Reading mutations in a minibinder against CutA

The target is the divalent-cation tolerance protein CutA from Roseobacteraceae: MTSLPIIDIWVNCPTVESADTISAALIAQRFVACANRYPAIQSSYRWQGTLEHEEEHPLLLKTRAALAQQAEDAIRALHPYDVPPIIRLNIDGANQDYIDWVYSVTREG

The starting design is a 73-residue minibinder: PKLLDTNTPLTKRLLMLRAILAFVMINRDALEEEIKKANGGWSDKEARAYFDGIINTLIDMIKETKKKIRAEQ

Co-folded model of the target and the binder:
């Protein structure tokens, strides 16, 4: 185990505005170190028996592992979807000076 | 992944609570400065704890409101 585990949190948002609001709020609270909003994607999924096609805006958030649940709770509270897709991705490793920066700008869990 | 429904009292409450939560989270530093001015003698730690409490309460209220919306289906 590395001494300072970090994770990614991936969440799809329905609009640029919702993604930017979540990003600004979580960074201001120091729940996450940074946010990457990706270009719009086309999502396909089955919902209530119908195949849906929607534009979504992926958001990748990076933080220390101990904050994962607090970050998720805040995202759920701010997210416009009833059931938002909030997925945690383990990070096997990164350069140490980057990890140190992540810990320097996030709260202790 | 379903957006909020129409114009019910509960969905209006949810939108309002979400907007308040976003505002408080984004503007936290400024709000802490204002509450310290209004309550002379408060430390940075006390102001920080106060807004942690408000944010946690708003998150809980949003959870409860969503639960009620689901029950009204």

The site includes two helical stretches of CutA, around A25 and Q29 and around A77 and L78, and a target loop carrying P80, Y81 and D82. The binder meets them with two helices and its N-terminal loop. All structures and binding outcomes here are computed predictions, not measurements.

Each round mutates the parent, meaning the best design so far, and only a variant predicted to bind better replaces it. Residues belong to the binder unless marked as target or CutA residues.

Problem 1. F51, in the second helix, has no steady contact with CutA. What does F51H do?

Solution. It is predicted to be advantageous and becomes the parent. H51 grazes target Q29, I55 now packs against that glutamine, and R28 trades its hydrogen bond to it for packing. Histidine may suit this polar neighborhood better than phenylalanine.

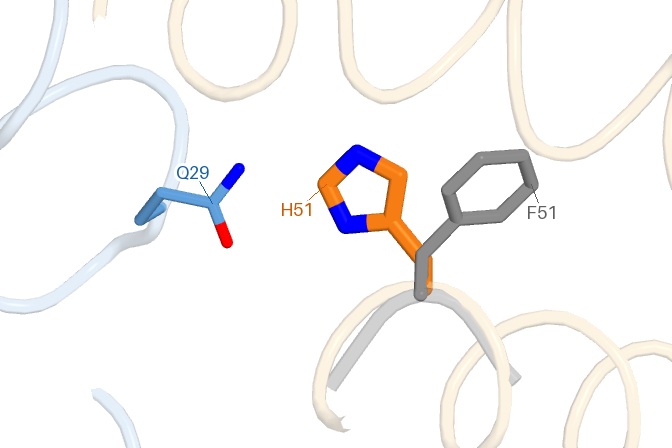
F51H beside target Q29, with the old side chain gray, the new one orange and target residues blue. The close-ups each come from a single predicted structure, whose polar contacts are dashed; the discussion ignores those that don't recur across predictions.

Problem 2. P1 rests on target Y45 and Y81, H51 grazes target Q29, and I59 lies against target A77. How does P1I + H51S + I59F fare?

Solution. The calculation disfavors it. I1 makes a backbone hydrogen bond with target V83 and F59 covers target A74 and A77, but S51 has no steady partner. L21 leaves target A77, and D52 loses its salt bridge to target R107. These losses may outweigh the gains, though no single mutation can be blamed.

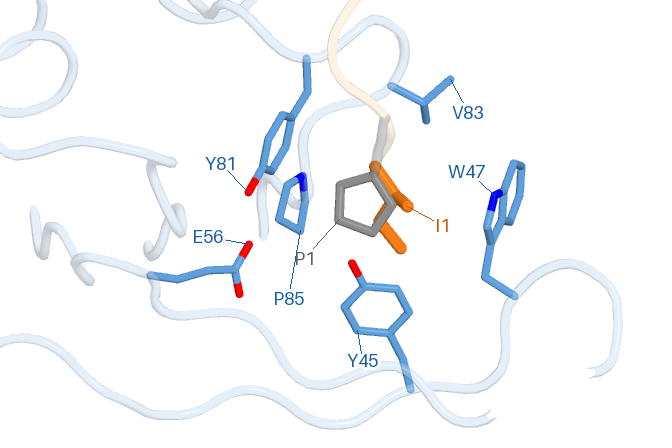
P1I among target Y45, Y81 and V83.

Problem 3. Loop residue L3 sits on target P80 and Y81, E32 in the first helix has no steady contact, and I55 meets target Q29. What follows from L3Y + E32V + I55V?

Solution. The variant is predicted to bind better, and all three mutations carry forward. Y3 additionally reaches target P14, V32 stays clear, and V55 only brushes target Q29. R18 gains a hydrogen bond to the target A77 backbone, and R28 regains its bond to target Q29. This round alone cannot assign the credit.

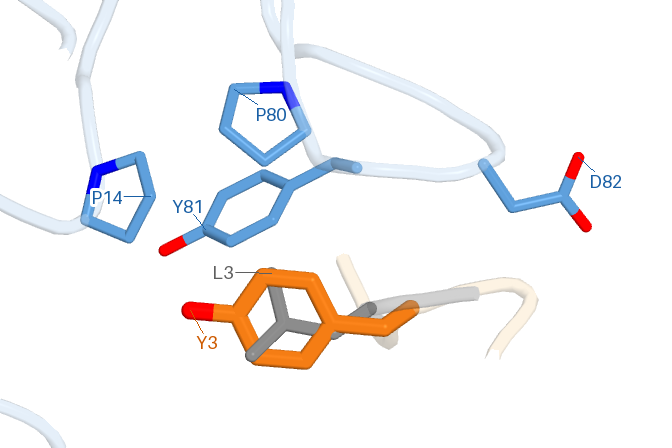
L3Y beside target P14, P80 and Y81.

Problem 4. K2 lies against target W47 and E52, forms salt bridges with target E52 and E54, and pairs backbones with target D82. What happens with K2I?

Solution. It is predicted to be tolerated, and the parent stays. I2 keeps only glancing contact with target W47, Y81 and D82. The salt bridges may be worth little, as is common where water competes for charged groups.

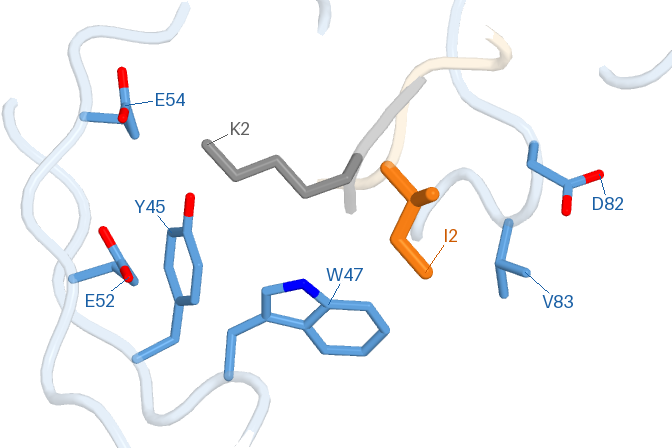
K2I near target W47, E52, E54 and D82.

Problem 5. L21, in the first helix, nestles against target A77 and L78. What is the effect of L21E?

Solution. It is predicted to be severely damaging. E21 keeps contact with target L78 but loses target A77, as does R18. The likely cost is stripping water from a carboxylate to place it on a nonpolar patch.

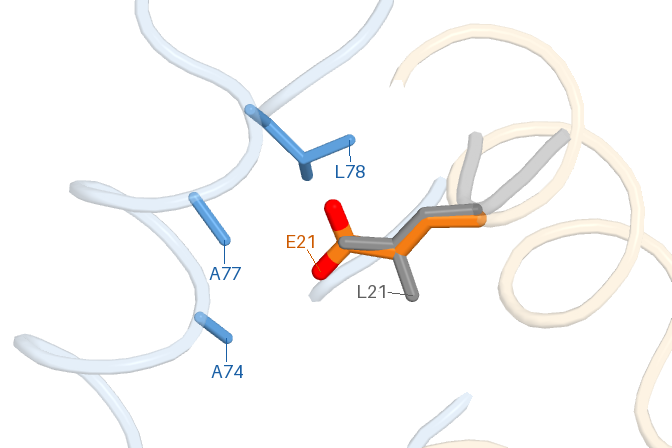
L21E facing target A74, A77 and L78.

Problem 6. R18, in the first helix, lies along target L78 and hydrogen bonds to the backbone of target A77 and H79. How does R18K compare?

Solution. Predicted binding is about the same, so R18 stays. K18 retains the bond to target H79, while M25 picks up target L78 and the N-terminal contacts shift. Either long, positive side chain seems able to serve here.

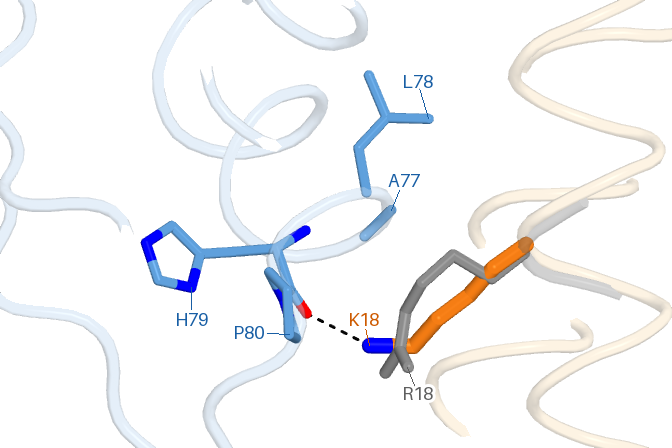
R18K beside target A77, L78 and H79.

Problem 7. R18 has those same partners, while L15 and D60, one in each helix, have no steady contact. What about L15V + R18T + D60A?

Solution. This set is predicted to bind worse. T18 touches target L78 without the backbone hydrogen bonds, and V15 and A60 remain off the interface. Threonine is plausibly too short, although the other mutations could affect the binder's helices.

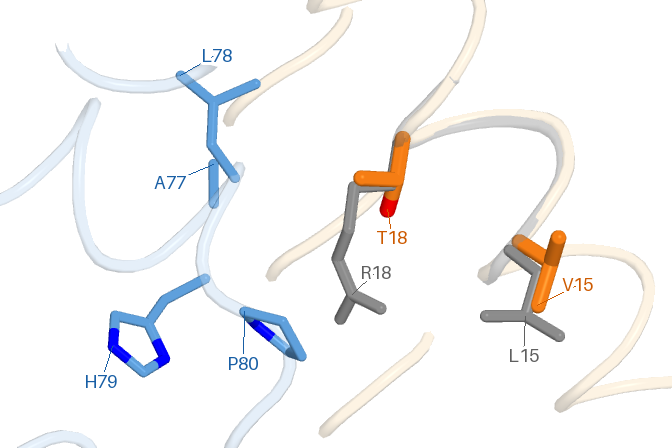
R18T and L15V with target A77, L78 and H79.

Problem 8. Y3 covers target P14, P80 and Y81. What does the reversal Y3L do?

Solution. The calculation is about neutral, and Y3 stays. L3 still meets target P80 and Y81, though contact with target P14 and the bond from R18 to target A77 disappear. This suggests that round 3 owed more to E32V, I55V or both than to the tyrosine.

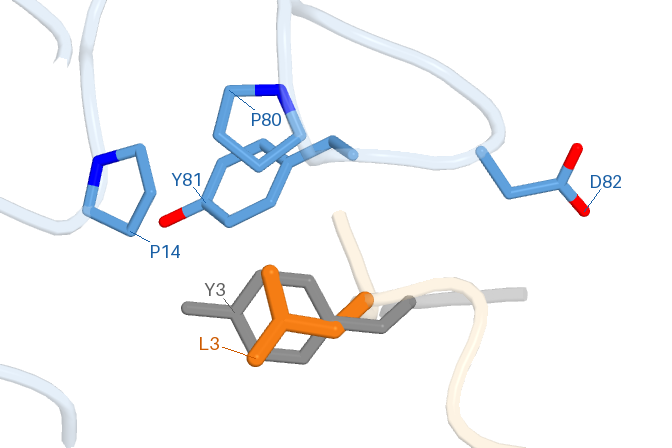
Y3L beside target P14, P80 and Y81.

Problem 9. Along the second helix, H51 now hydrogen bonds to target Q29, I59 rests on target A74 and A77, and K66 bonds to the target R76 backbone. How does H51Q + I59L + K66E fare?

Solution. It is strongly disfavored by the calculation. Q51 keeps its bond, but L59 and E66 only skim CutA. L21 loses target A77, and M25 and R28 lose their bonds to target Q29. Glutamate cannot donate lysine's hydrogen bond, and leucine may fit less snugly than isoleucine, but their effects are not separated.

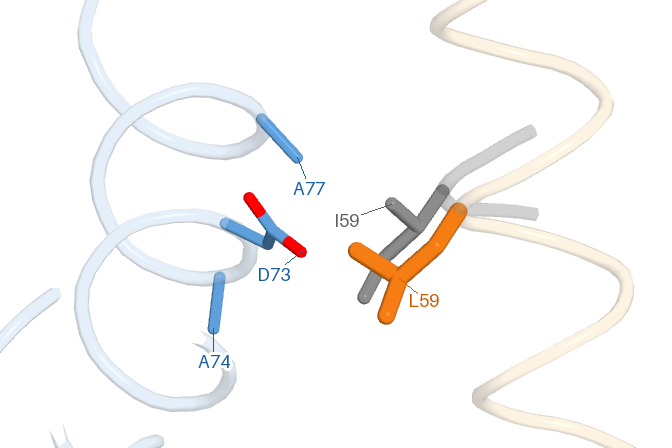
I59L opposite target D73, A74 and A77.

Problem 10. L4 touches target D82, and D52 pairs with target R107. M25, in the first helix, fits against target A25, Q29 and F31, with a backbone hydrogen bond to that glutamine. What comes of L4F + M25F + D52E?

Solution. Binding is predicted to be far worse. F4 keeps its contact and F25 additionally reaches target A74 and L78, but E52 loses the salt bridge. Both R18 and I59 lose target A77, and R28 loses its hydrogen bond. The rigid ring at position 25 may displace its neighbors, though the lost charge pair could also matter.

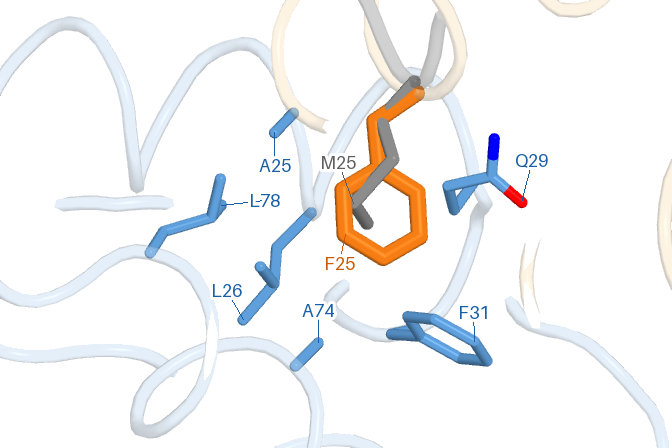
M25F among target A25, Q29, F31 and L78.

Problem 11. T11, in the first helix, makes no steady contact with CutA. Does T11G change anything?

Solution. The calculation favors it, and it joins the parent. G11 has no steady contact either, while Y3 loses target P14 and R18 its bond to target A77. The contacts do not explain the gain.

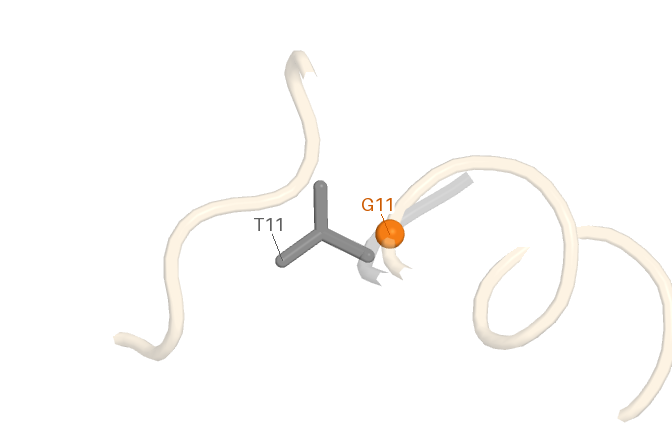
T11G, with no target residue close enough to draw.

Problem 12. L21 sits on target A77 and L78, V55 brushes target Q29, and R70, late in the second helix, forms a salt bridge with target D82. What does L21F + V55G + R70N do?

Solution. It is predicted to be damaging. F21 extends to target A74, G55 loses contact, N70 makes a hydrogen bond in place of the salt bridge, and I59 leaves target A77. Crowding by the ring, a helix loosened by glycine and the missing charge are all possible causes.

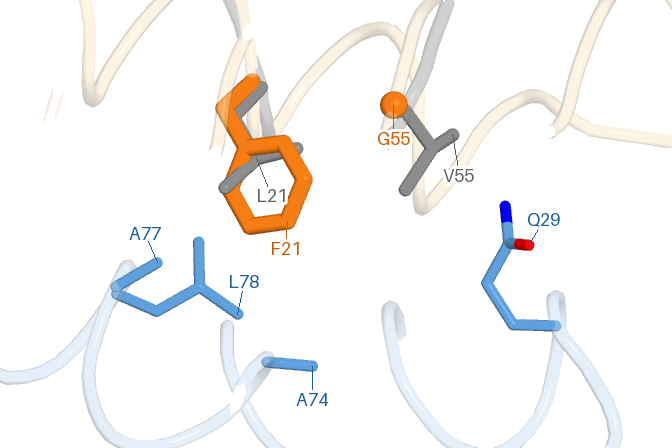
L21F and V55G with target Q29, A74, A77 and L78.

Problem 13. Y3 rests on target P80 and Y81. In the first helix, V24 grazes target Q29 and I26 covers target A24 and A25. How does Y3F + V24Y + I26Y compare?

Solution. The variant is predicted to bind worse. F3 adds target P14, Y24 remains peripheral, and Y26 keeps only target A24. M25 and R28 lose their hydrogen bonds to target Q29. Since position 3 accepted leucine, the bulky helix tyrosines are the likelier cause.

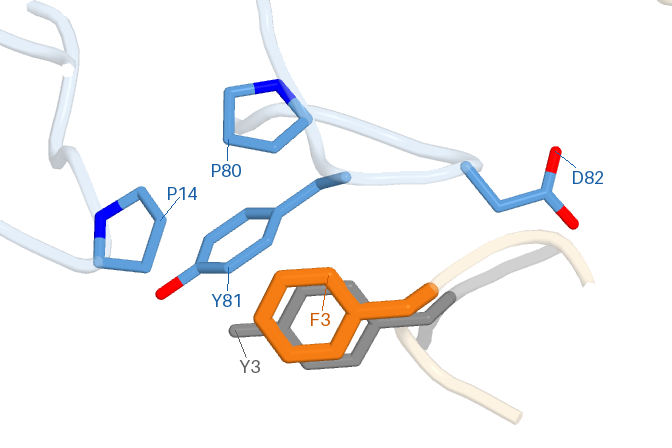
Y3F beside target P14, P80 and Y81.

Problem 14. R28, in the first helix, leans on and hydrogen bonds to target Q29, close to the like charge of target R107. What is the result of R28V?

Solution. It is predicted to be tolerated, leaving the parent unchanged. V28 settles against target A28. Relief from repulsion may offset the lost bond, or both may matter little.

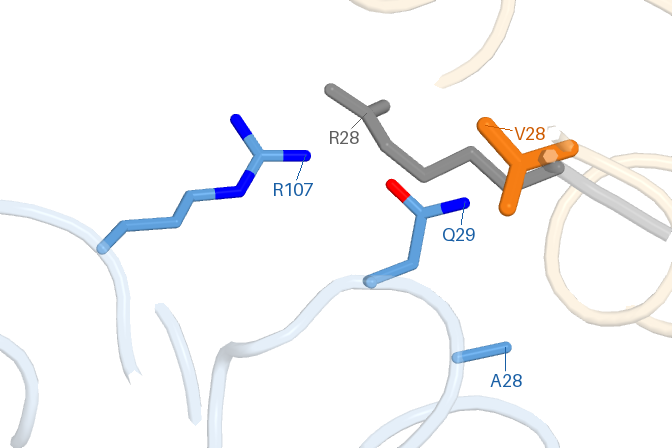
R28V near target A28, Q29 and R107.

Problem 15. R18 engages target L78 and H79, A22 skims target T21 and L78, and M25 meets target A25, Q29 and F31. What happens with R18Y + A22Y + M25T?

Solution. The calculation disfavors it heavily. The binder cannot be placed reliably, so its new contacts are unknown. Adding two large rings while shortening M25 may spoil the fit of the first helix.

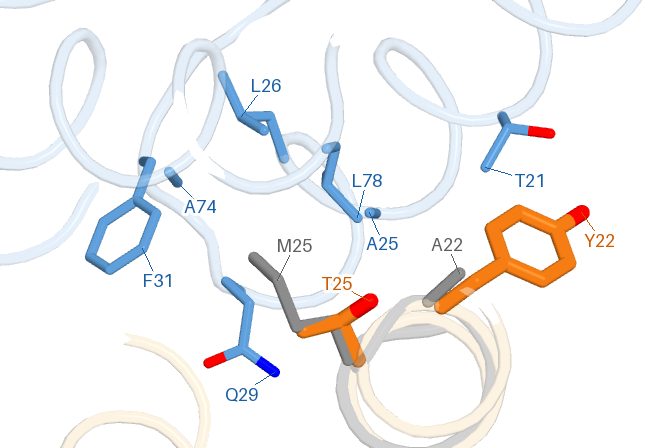
M25T and A22Y laid onto the parent's pose, near target T21, A25, Q29, F31 and L78.

Problem 16. R28 bonds to target Q29, V55 brushes the same residue, and I59 lies on target A74 and A77. What about R28M + V55H + I59M?

Solution. Together they are predicted to be damaging. M28 touches target Q29 without a hydrogen bond, H55 grazes target Q29 and F31, and M59 spreads to target D73. L21 loses target A77. Because R28 was replaceable by valine, positions 55 and 59 are the stronger suspects.

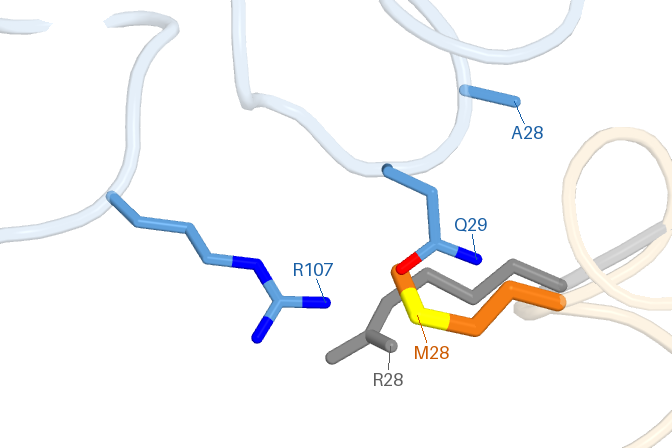
R28M near target A28, Q29 and R107.

Problem 17. R13, in the first helix, has no steady partner on CutA. How does R13I fare?

Solution. The prediction is essentially unchanged, and R13 stays. I13 also lies off the interface, which probably explains why losing the charge matters so little.

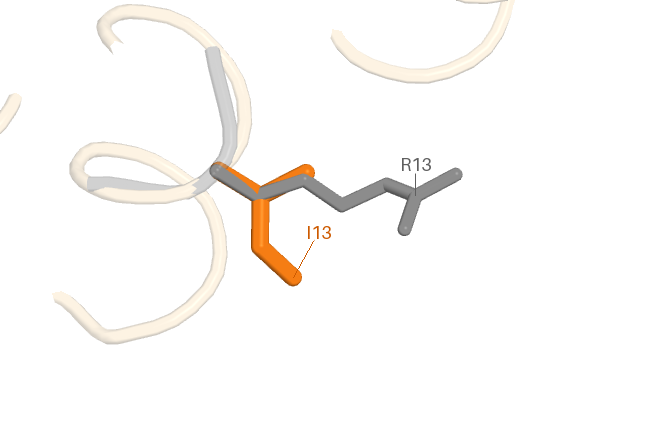
R13I, with no target residue near enough to show.

Problem 18. Y3 sits on target P80 and Y81, M25 meets target A25, Q29 and F31, and R28 bonds to target Q29. What follows from Y3K + M25L + R28G?

Solution. This combination is disfavored by the calculation. K3 keeps the loop contacts and adds target P14, L25 exchanges target F31 for target L78, and G28 hardly reaches target Q29. Target R30 gains a salt bridge with D29 but also lies near the positive R48. Altered packing at position 25 or a more flexible helix could be responsible.

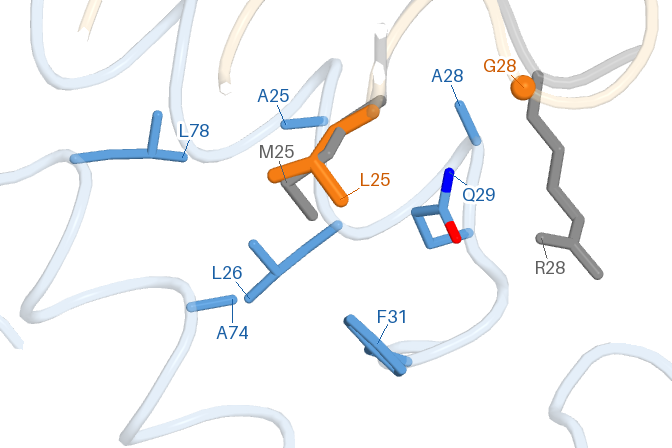
M25L and R28G among target A25, Q29, F31 and L78.

Problem 19. K68, in the second helix, has no steady target contact. What does the charge reversal K68E do?

Solution. It is predicted to be tolerated but is not carried forward. K2 picks up target Y45, and E68 stays clear of CutA, presumably too far away for its charge to count.

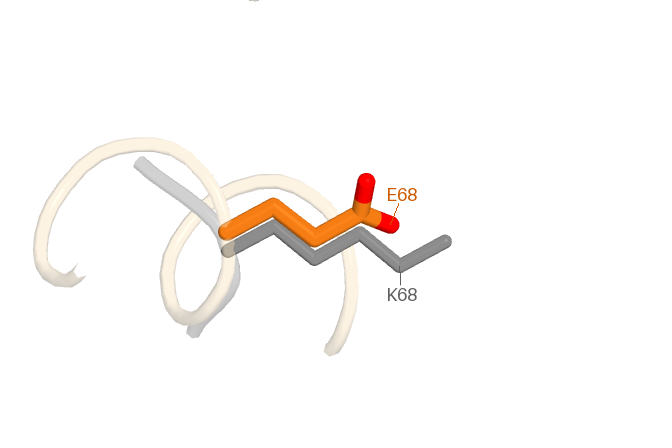
K68E, with no target residue within drawing range.

The best design is the parent from round 11. It carries L3Y + T11G + E32V + F51H + I55V and is predicted to bind far better than the start: PKYLDTNTPLGKRLLMLRAILAFVMINRDALVEEIKKANGGWSDKEARAYHDGIVNTLIDMIKETKKKIRAEQ

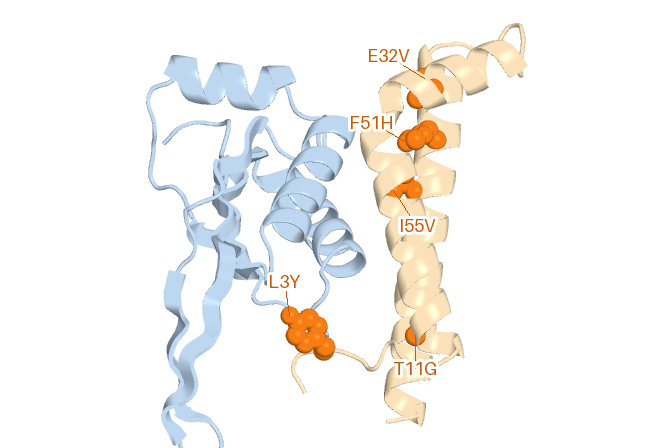
The final complex, with the target pale blue, the binder pale orange and side chains that differ from the start as orange spheres.

The predictions favor medium-sized nonpolar side chains against CutA's helices: L21, I59 and I62 around target A77, and M25 and I26 around target A25. The evidence is clearest at position 21, where glutamate alone is predicted to be severely damaging. Every variant with an aromatic ring at 21, 25, 26 or 59 is disfavored, even when the ring reaches more of the target, although each also carries other mutations.

Around this core, the calculation favors histidine over phenylalanine at 51, beside target Q29, and accepts arginine or lysine at 18 to reach the target H79 backbone. It also appears to prefer keeping D52, K66 and R70, which engage target R107, R76 and D82 respectively, though these change only in combinations. Glycine is favored at 11 for reasons the contacts do not reveal, and positions 2, 3, 13, 28 and 68 each tolerate a quite different side chain.

On these predictions, a binder should keep its close nonpolar fit and polar rim, and avoid negative charge at 21, bulky rings in the core and, more tentatively, glycine where its helices face CutA.